Mutating a nanobody against a DUF1330 protein

A lone tyrosine is the only aromatic residue in the mostly helical site considered here, on a DUF1330 domain-containing protein from Alphaproteobacteria. Our binder is a nanobody. All structures and binding outcomes are computed, and none has been checked by experiment.

Target: MHSAYLIVEIEVKDSQAYKAYTAATPAVVAKYGGEFIVRGGRVDTREGAAPAGRVVVIRFPSYEKARAFYDCEDYAALLALRLSITDSRAFIVEGAD

Starting nanobody: QVQLQESGGGLVQPGGSLRLSCAASGRTFSRLAASWFRQAPGKEREFVAVASWRKFYQFYADSVQGRFTVSRDDAKNTVYLQMNSLKPEDTAVYYCAIAVRGPGKRYKRYWGQGTQVTVSS

Folding the sequences together gives this model.
């Protein structure tokens, strides 16, 4: 069973409201066994266009867990908040382990 | 092809109340989050509130928490913002917005025209 990664590039448009999102998200992530391994750290772009905004990477124990997190009811309201106050893109990728 | 129309703005004294409405056409609010933003003269547009399609999930900016309530009536395809205990600093154009998942799984935000709220003695 391979780990999977939710990768999000986030351009924040309302910093105050974004704090509510970042404060609440870890608890839901943890319910699905997720772990933040990148959370807005420094980015050094070597080739091509830089990531748009902050980069967040969350590792989940499986592809199915990552998808279940994204689709769960507890995340749905937080996702709605993020989409209303950011320009962002997200995708789930299976790991090589 | 989604159109949003706000209404219910106006002039009100400090401490007063107003109820804003946002009606959608071309698409229903079903399974969409609807949000309110505002923009005061000379300031950037700021988040006010968002309602998920699940009624018990709402979020508010700190400046309006406890005074404003967002709600929705899916049968009327309308979202509301009840504004109580209004203050002069609430004076702004209020905008309704939704985010819709388009082709390529990219989200696009649609904005209404705005409705003016003026709180003045």
């Amino acid at each position: 069973m391979h780990s999977a990664y939710l990768i999000v590039e986030i351009e924040v448009k309302d910093s105050q409201a974004y704090k509510a999102y970042t404060a609440a998200t870890p608890a839901v992530v943890a319910k699905y066994g997720g772990e933040f391994i990148v959370r807005g750290g420094r980015v050094d772009t070597r080739e091509g266009a830089a990531p748009a905004g902050r980069v967040v990477v969350i590792r989940f124990p499986s592809y199915e867990k990552a998808r279940a997190f994204y689709d769960c009811e507890d995340y749905a309201a937080l996702l709605a908040l993020r989409l209303s106050i950011t320009d962002s893109r997200a995708f789930i990728v299976e790991g090589a382990d | 092809q989604v159109q949003l129309q706000e209404s219910g703005g106006g002039l009100v004294q400090p401490g007063g109340s107003l109820r804003l409405s946002c009606a959608a056409s071309g698409r229903t609010f079903s399974r969409l989050a609807a949000s309110w933003f505002r923009q005061a003269p000379g300031k950037e547009r700021e988040f006010v509130a968002v309602a998920s399609w699940r009624k018990f999930y709402q979020f508010y900016a700190d400046s309006v928490q406890g005074r404003f309530t967002v709600s929705r009536d899916d049968a009327k395809n309308t979202v509301y913002l009840q504004m109580n205990s209004l203050k002069p600093e609430d004076t702004a154009v209020y905008y309704c917005a939704i985010a819709v998942r388009g082709p390529g799984k990219r989200y696009k935000r649609y904005w209404g025209q705005g409705t003016q709220v003026t709180v003045s003695s």

Numbering is sequential along each chain, with no antibody scheme. Each trial mutates the reference, meaning the best design so far, and is compared with it.

1. What does R54S do in the nanobody's CDR2? The starting design has no reliable placement on the target, so R54 has no contacts to assign. Predicted binding is essentially unchanged, and the reference stays. The serine variant is just as hard to place.

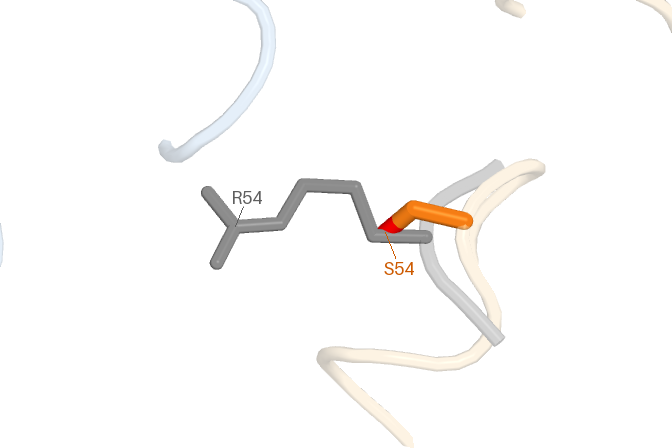
R54S with the binders superimposed, the old side chain gray and the new orange; target residues, blue elsewhere, are too distant to appear. Each close-up shows one of several predicted models, with close polar atoms joined by dashes; the description keeps to bonds found in a majority of the models.

2. What about Y57F/R109V, which removes a hydroxyl from CDR2 and a charge from CDR3? Neither original residue has a defined partner. Predicted binding stays about the same, so neither mutation is kept. With the complex still uncertain, we learn little about either position.

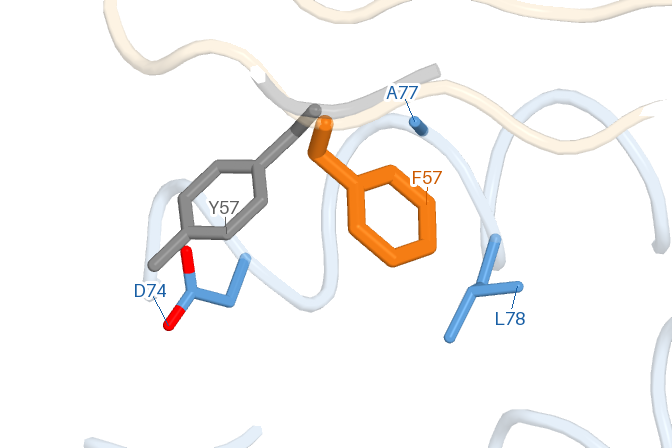
Y57F with the binders superimposed, beside target D74, A77 and L78.

3. What happens when A99Y puts a large ring into CDR3? The alanine has no contacts we can trust. This mutation is predicted to boost binding greatly, and it enters the reference. The nanobody now has a defined pose, with Y99 lying against target L83 and hydrogen bonding to target S84. The ring and hydroxyl probably provide an anchor that a methyl group cannot.

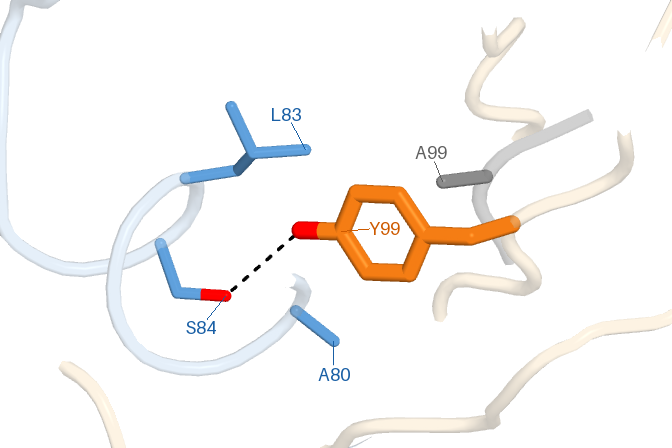
A99Y with the binders superimposed, beside target A80, L83 and S84.

4. How does V50Y/Y99L fare? V50 in CDR2 touches target A80 and L81, while Y99 engages target L83 and S84. Predicted binding is sharply reduced, and the pair is dropped. No dependable pose remains. Leucine cannot supply the hydrogen bond, and tyrosine at 50 may crowd the helix, but the effects cannot be separated.

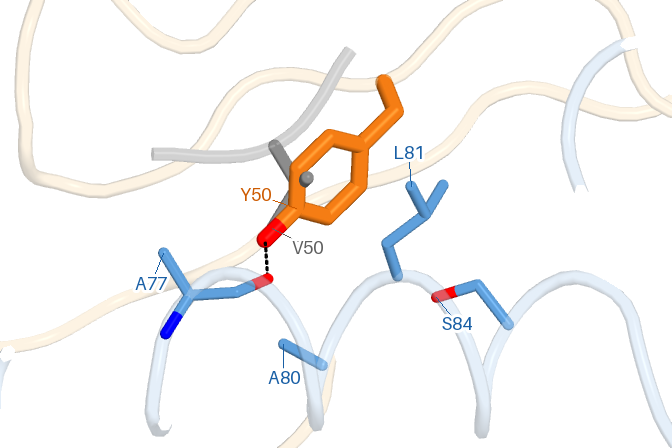
V50Y with target A77, A80, L81 and S84.

5. What follows from S52N in CDR2, where the serine rests against target A77? The variant is predicted to bind far more weakly, so serine stays. The nanobody loses its defined placement, suggesting that even a modestly larger side chain fits poorly so close to the helix.

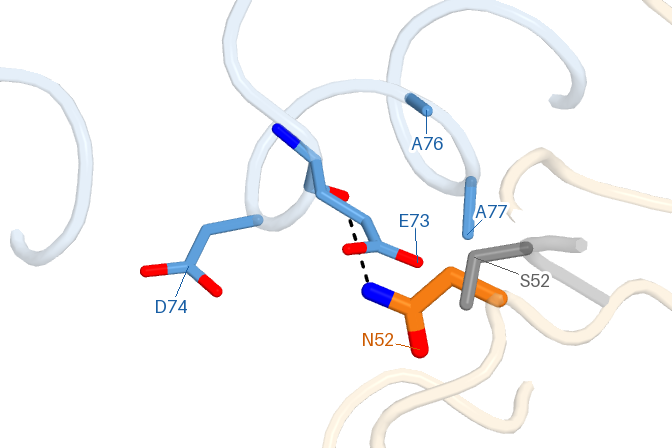
S52N with target E73, D74, A76 and A77.

6. What should we expect from F56T, at a CDR2 residue with no consistent target contact? It is computed to be unfavorable and is set aside. Threonine finds no lasting partner either, so the contacts do not explain the result. Perhaps phenylalanine helps shape the loop.

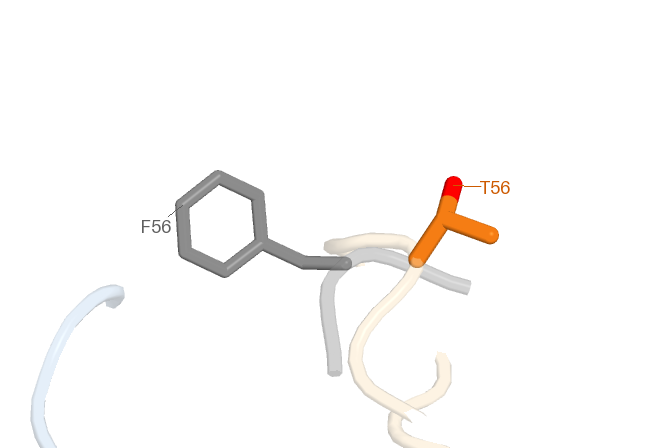
F56T with the binders superimposed and no target residue near enough to draw.

7. How do the larger side chains of L32Y/F59W behave? L32 in CDR1 grazes target A76, and F59 in CDR2 covers target A77, L78 and L81. The pair is predicted to diminish binding and is not kept. W59 retains those partners, Y32 has no persistent contact, and binder W53 now reaches target A76. These contacts offer no clear explanation, though the bulkier groups may fit less comfortably.

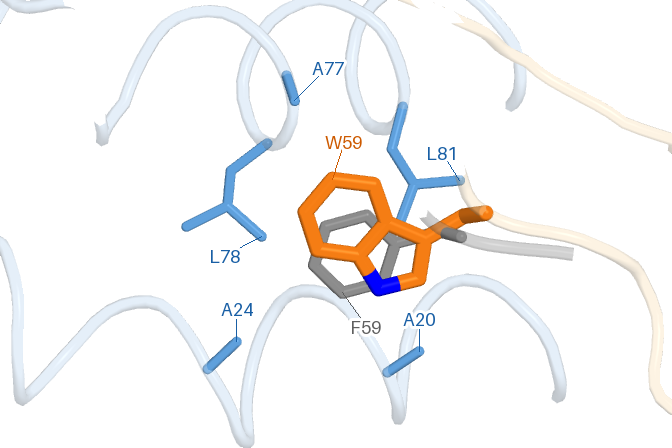
F59W with target A20, A24, A77, L78 and L81.

8. What if two serines become charged, as in S35D/S52K? S35 in CDR1 brushes target S84, and S52 meets target A77. The variant is predicted to bind much worse, and the reference stands. It cannot be placed reliably. Burying either charge could be costly, and crowding by lysine would agree with S52N.

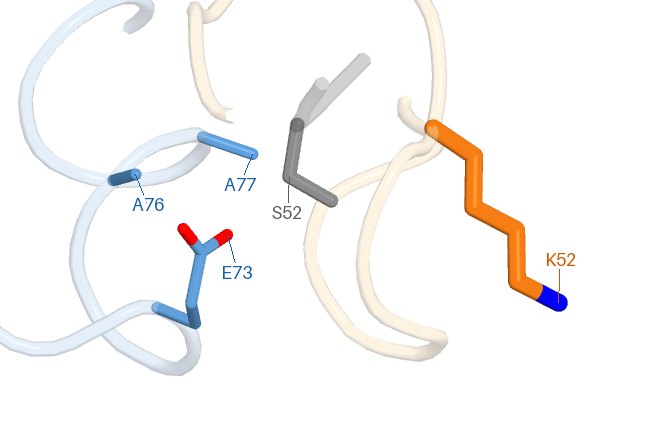
S52K with the binders superimposed, beside target E73, A76 and A77.

9. What does Y99R do to the position that contacts target L83 and S84? Predicted binding is greatly reduced, so tyrosine remains. The pose again becomes uncertain. Arginine can donate hydrogen bonds, but it is flexible and charged. Together with the alanine and leucine variants, this suggests a preference for a rigid ring with a polar tip.

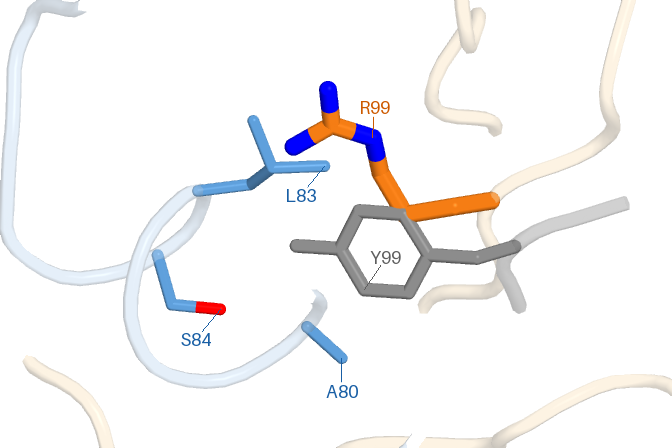
Y99R with the binders superimposed, beside target A80, L83 and S84.

10. How does Y57M play out, given that this CDR2 tyrosine leans on target A77? The variant is predicted to bind more tightly and becomes the reference. Methionine touches the same alanine, so no new partner explains the gain. A slimmer, flexible chain may settle more easily against the helix.

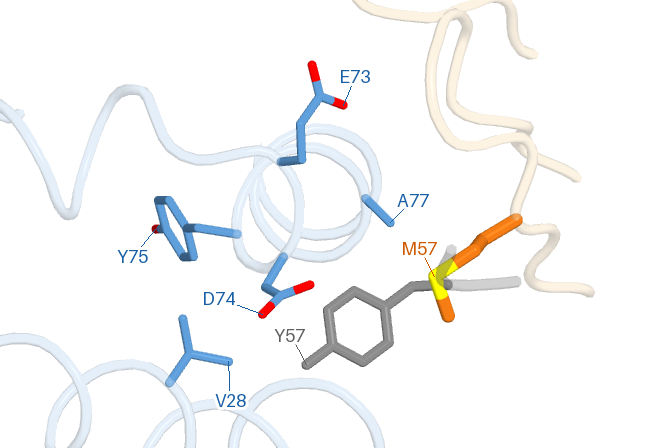
Y57M with target V28, E73, D74, Y75 and A77.

11. What comes of K55S/F59I in CDR2? K55 forms a salt bridge with target D74, and F59 lies over target A77 and L81. Predicted binding is reduced, and both mutations are discarded. S55 makes a backbone hydrogen bond with target E73, as does binder R54, while I59 contacts target L78 and L81. Among other shifts, binder L32 leaves target L79 and A80. The new contacts apparently fail to repay the lost charge pair and altered packing.

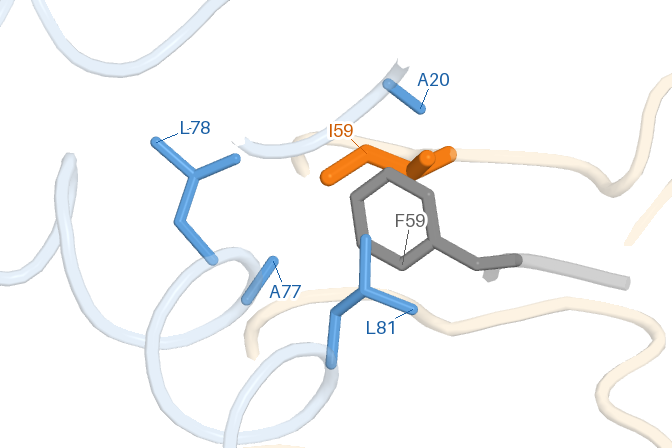
F59I with target A20, A77, L78 and L81.

12. Where does L32F/R109A lead? In the current reference, L32 touches target A76, L79 and A80, and R109 hydrogen bonds to the backbone of target L83. The pair is computed to be strongly unfavorable and is dropped. Neither new residue holds a contact, binder F47 loses target A17, and binder V50 loses target S84. Removing the hydrogen bond may loosen this end of the interface, though the ring could also contribute.

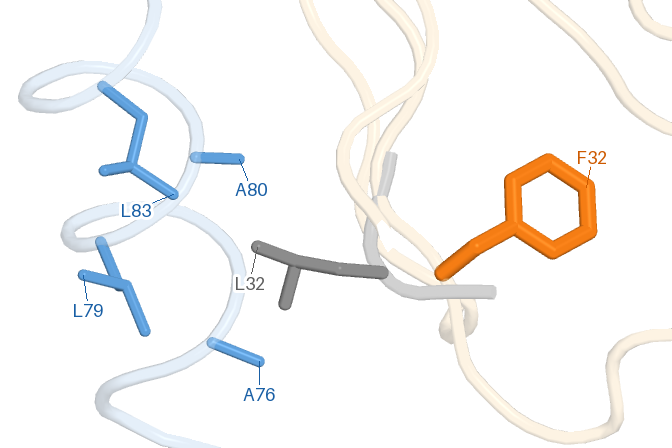
L32F with target A76, L79, A80 and L83.

13. And what about L32F/Y107V? L32 starts with the same partners, while Y107 in CDR3 rests on target Y70 and L79. Predicted binding is improved, and both mutations join the reference. F32 sits against target A76 and L79, and V107 keeps target Y70. Binder F59, Y99 and R101 gain packing against target A20, A80 and D71, respectively, and binder K105 no longer lies near the like charge of target R67. Adding bulk in one loop while trimming another may seat the nanobody better. Neither mutation earns the credit alone, but the contrast points to R109A as the likelier liability in trial 12.

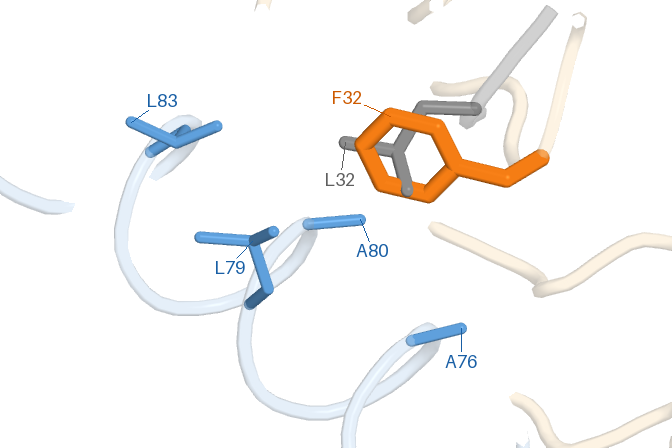
L32F beside target A76, L79, A80 and L83.

14. What is the effect of F59K, where the ring now spans target A20, A77, L78 and L81? It is predicted to diminish binding severely, so phenylalanine stays. Lysine only skims the leucines, and binder F47 loses target A17. A narrow, charged side chain is probably a poor cover for this broad nonpolar patch.

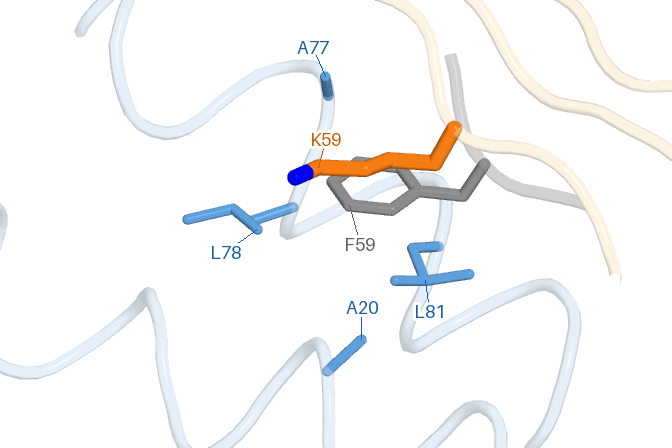
F59K with target A20, A77, L78 and L81.

15. How does CDR3 respond to G102D/K105G? G102 has no regular partner, whereas K105 forms a salt bridge with target D71. Predicted binding is about unchanged, and the reference is retained. Neither replacement engages the target consistently, but binder R101 gains a hydrogen bond to the backbone of target Y70. That may offset the lost bridge, or the bridge may be worth little because R101 also pairs with target D71.

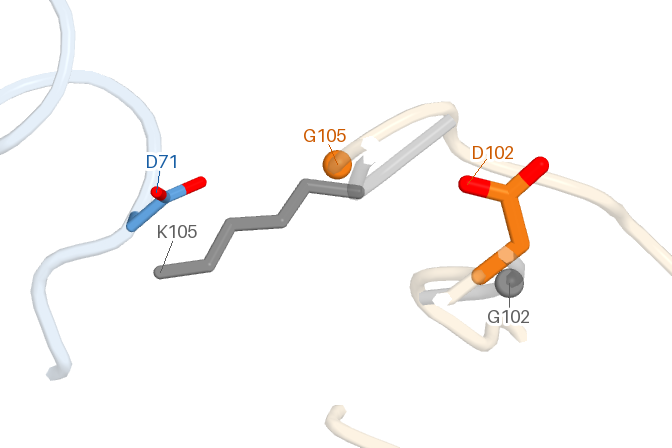
G102D/K105G with target D71.

16. What happens with S35Y, at the serine lightly touching target S84? The variant is predicted to bind far worse and is rejected. It has no trustworthy pose. Tyrosine probably needs more room than is available, and the earlier aspartate variant is also consistent with a preference for something small and neutral.

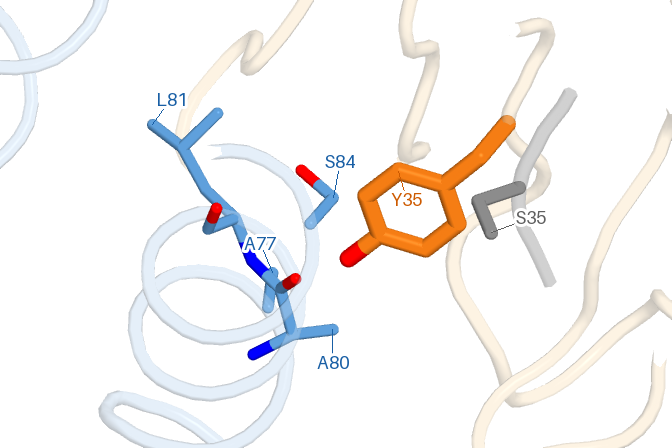
S35Y with target A77, A80, L81 and S84.

17. What does F59M/R101Y bring? F59 covers target A20, A77, L78 and L81, and R101 in CDR3 forms its salt bridge with target D71. Predicted binding is much reduced, leaving the reference in place. M59 keeps only target A20 and L81, Y101 just grazes target D71 and L79, and binder F47 loses target A17 and L81. Thinner packing and the missing charge pair may both contribute.

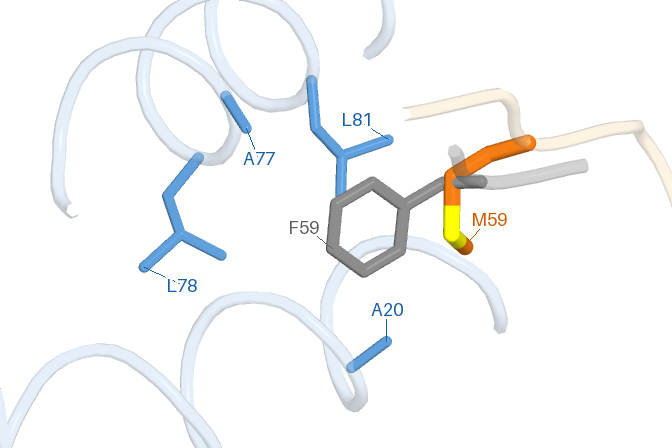
F59M with target A20, A77, L78 and L81.

The best design comes from trial 13 and carries L32F/Y57M/A99Y/Y107V. It is predicted to bind far better than the start, with a confidently modelled interface.

Final nanobody: QVQLQESGGGLVQPGGSLRLSCAASGRTFSRFAASWFRQAPGKEREFVAVASWRKFMQFYADSVQGRFTVSRDDAKNTVYLQMNSLKPEDTAVYYCAIYVRGPGKRVKRYWGQGTQVTVSS

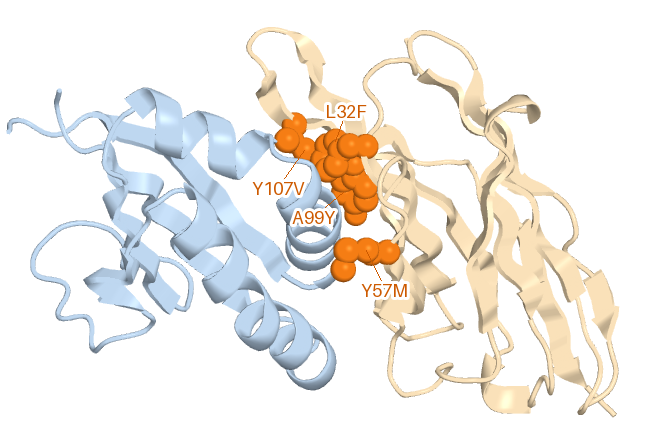
The final complex, with the target pale blue, the binder pale orange and the mutated side chains as orange spheres.

What, then, does this target want? The predictions favor nonpolar cover for its alanine- and leucine-rich helix. The clearest preferences are tyrosine at binder position 99, against target A80, L83 and S84, and phenylalanine at 59, across target A20, A77, L78 and L81. Binder V50 and framework F37 and F47 extend that surface. Methionine is favored at 57, as is F32 in combination with V107.

Along the acidic edge, the modelled binder pairs R54, K55 and R101 with target E73, D74 and D71, respectively, and at the other end R109 bonds to the backbone of target L83. Their individual contributions remain uncertain, and binder K105 appears replaceable.

The predictions favor keeping small serines at binder positions 35 and 52, keeping charge away from 59 and 99, and leaving F56 in place even though it has no lasting contact with the target.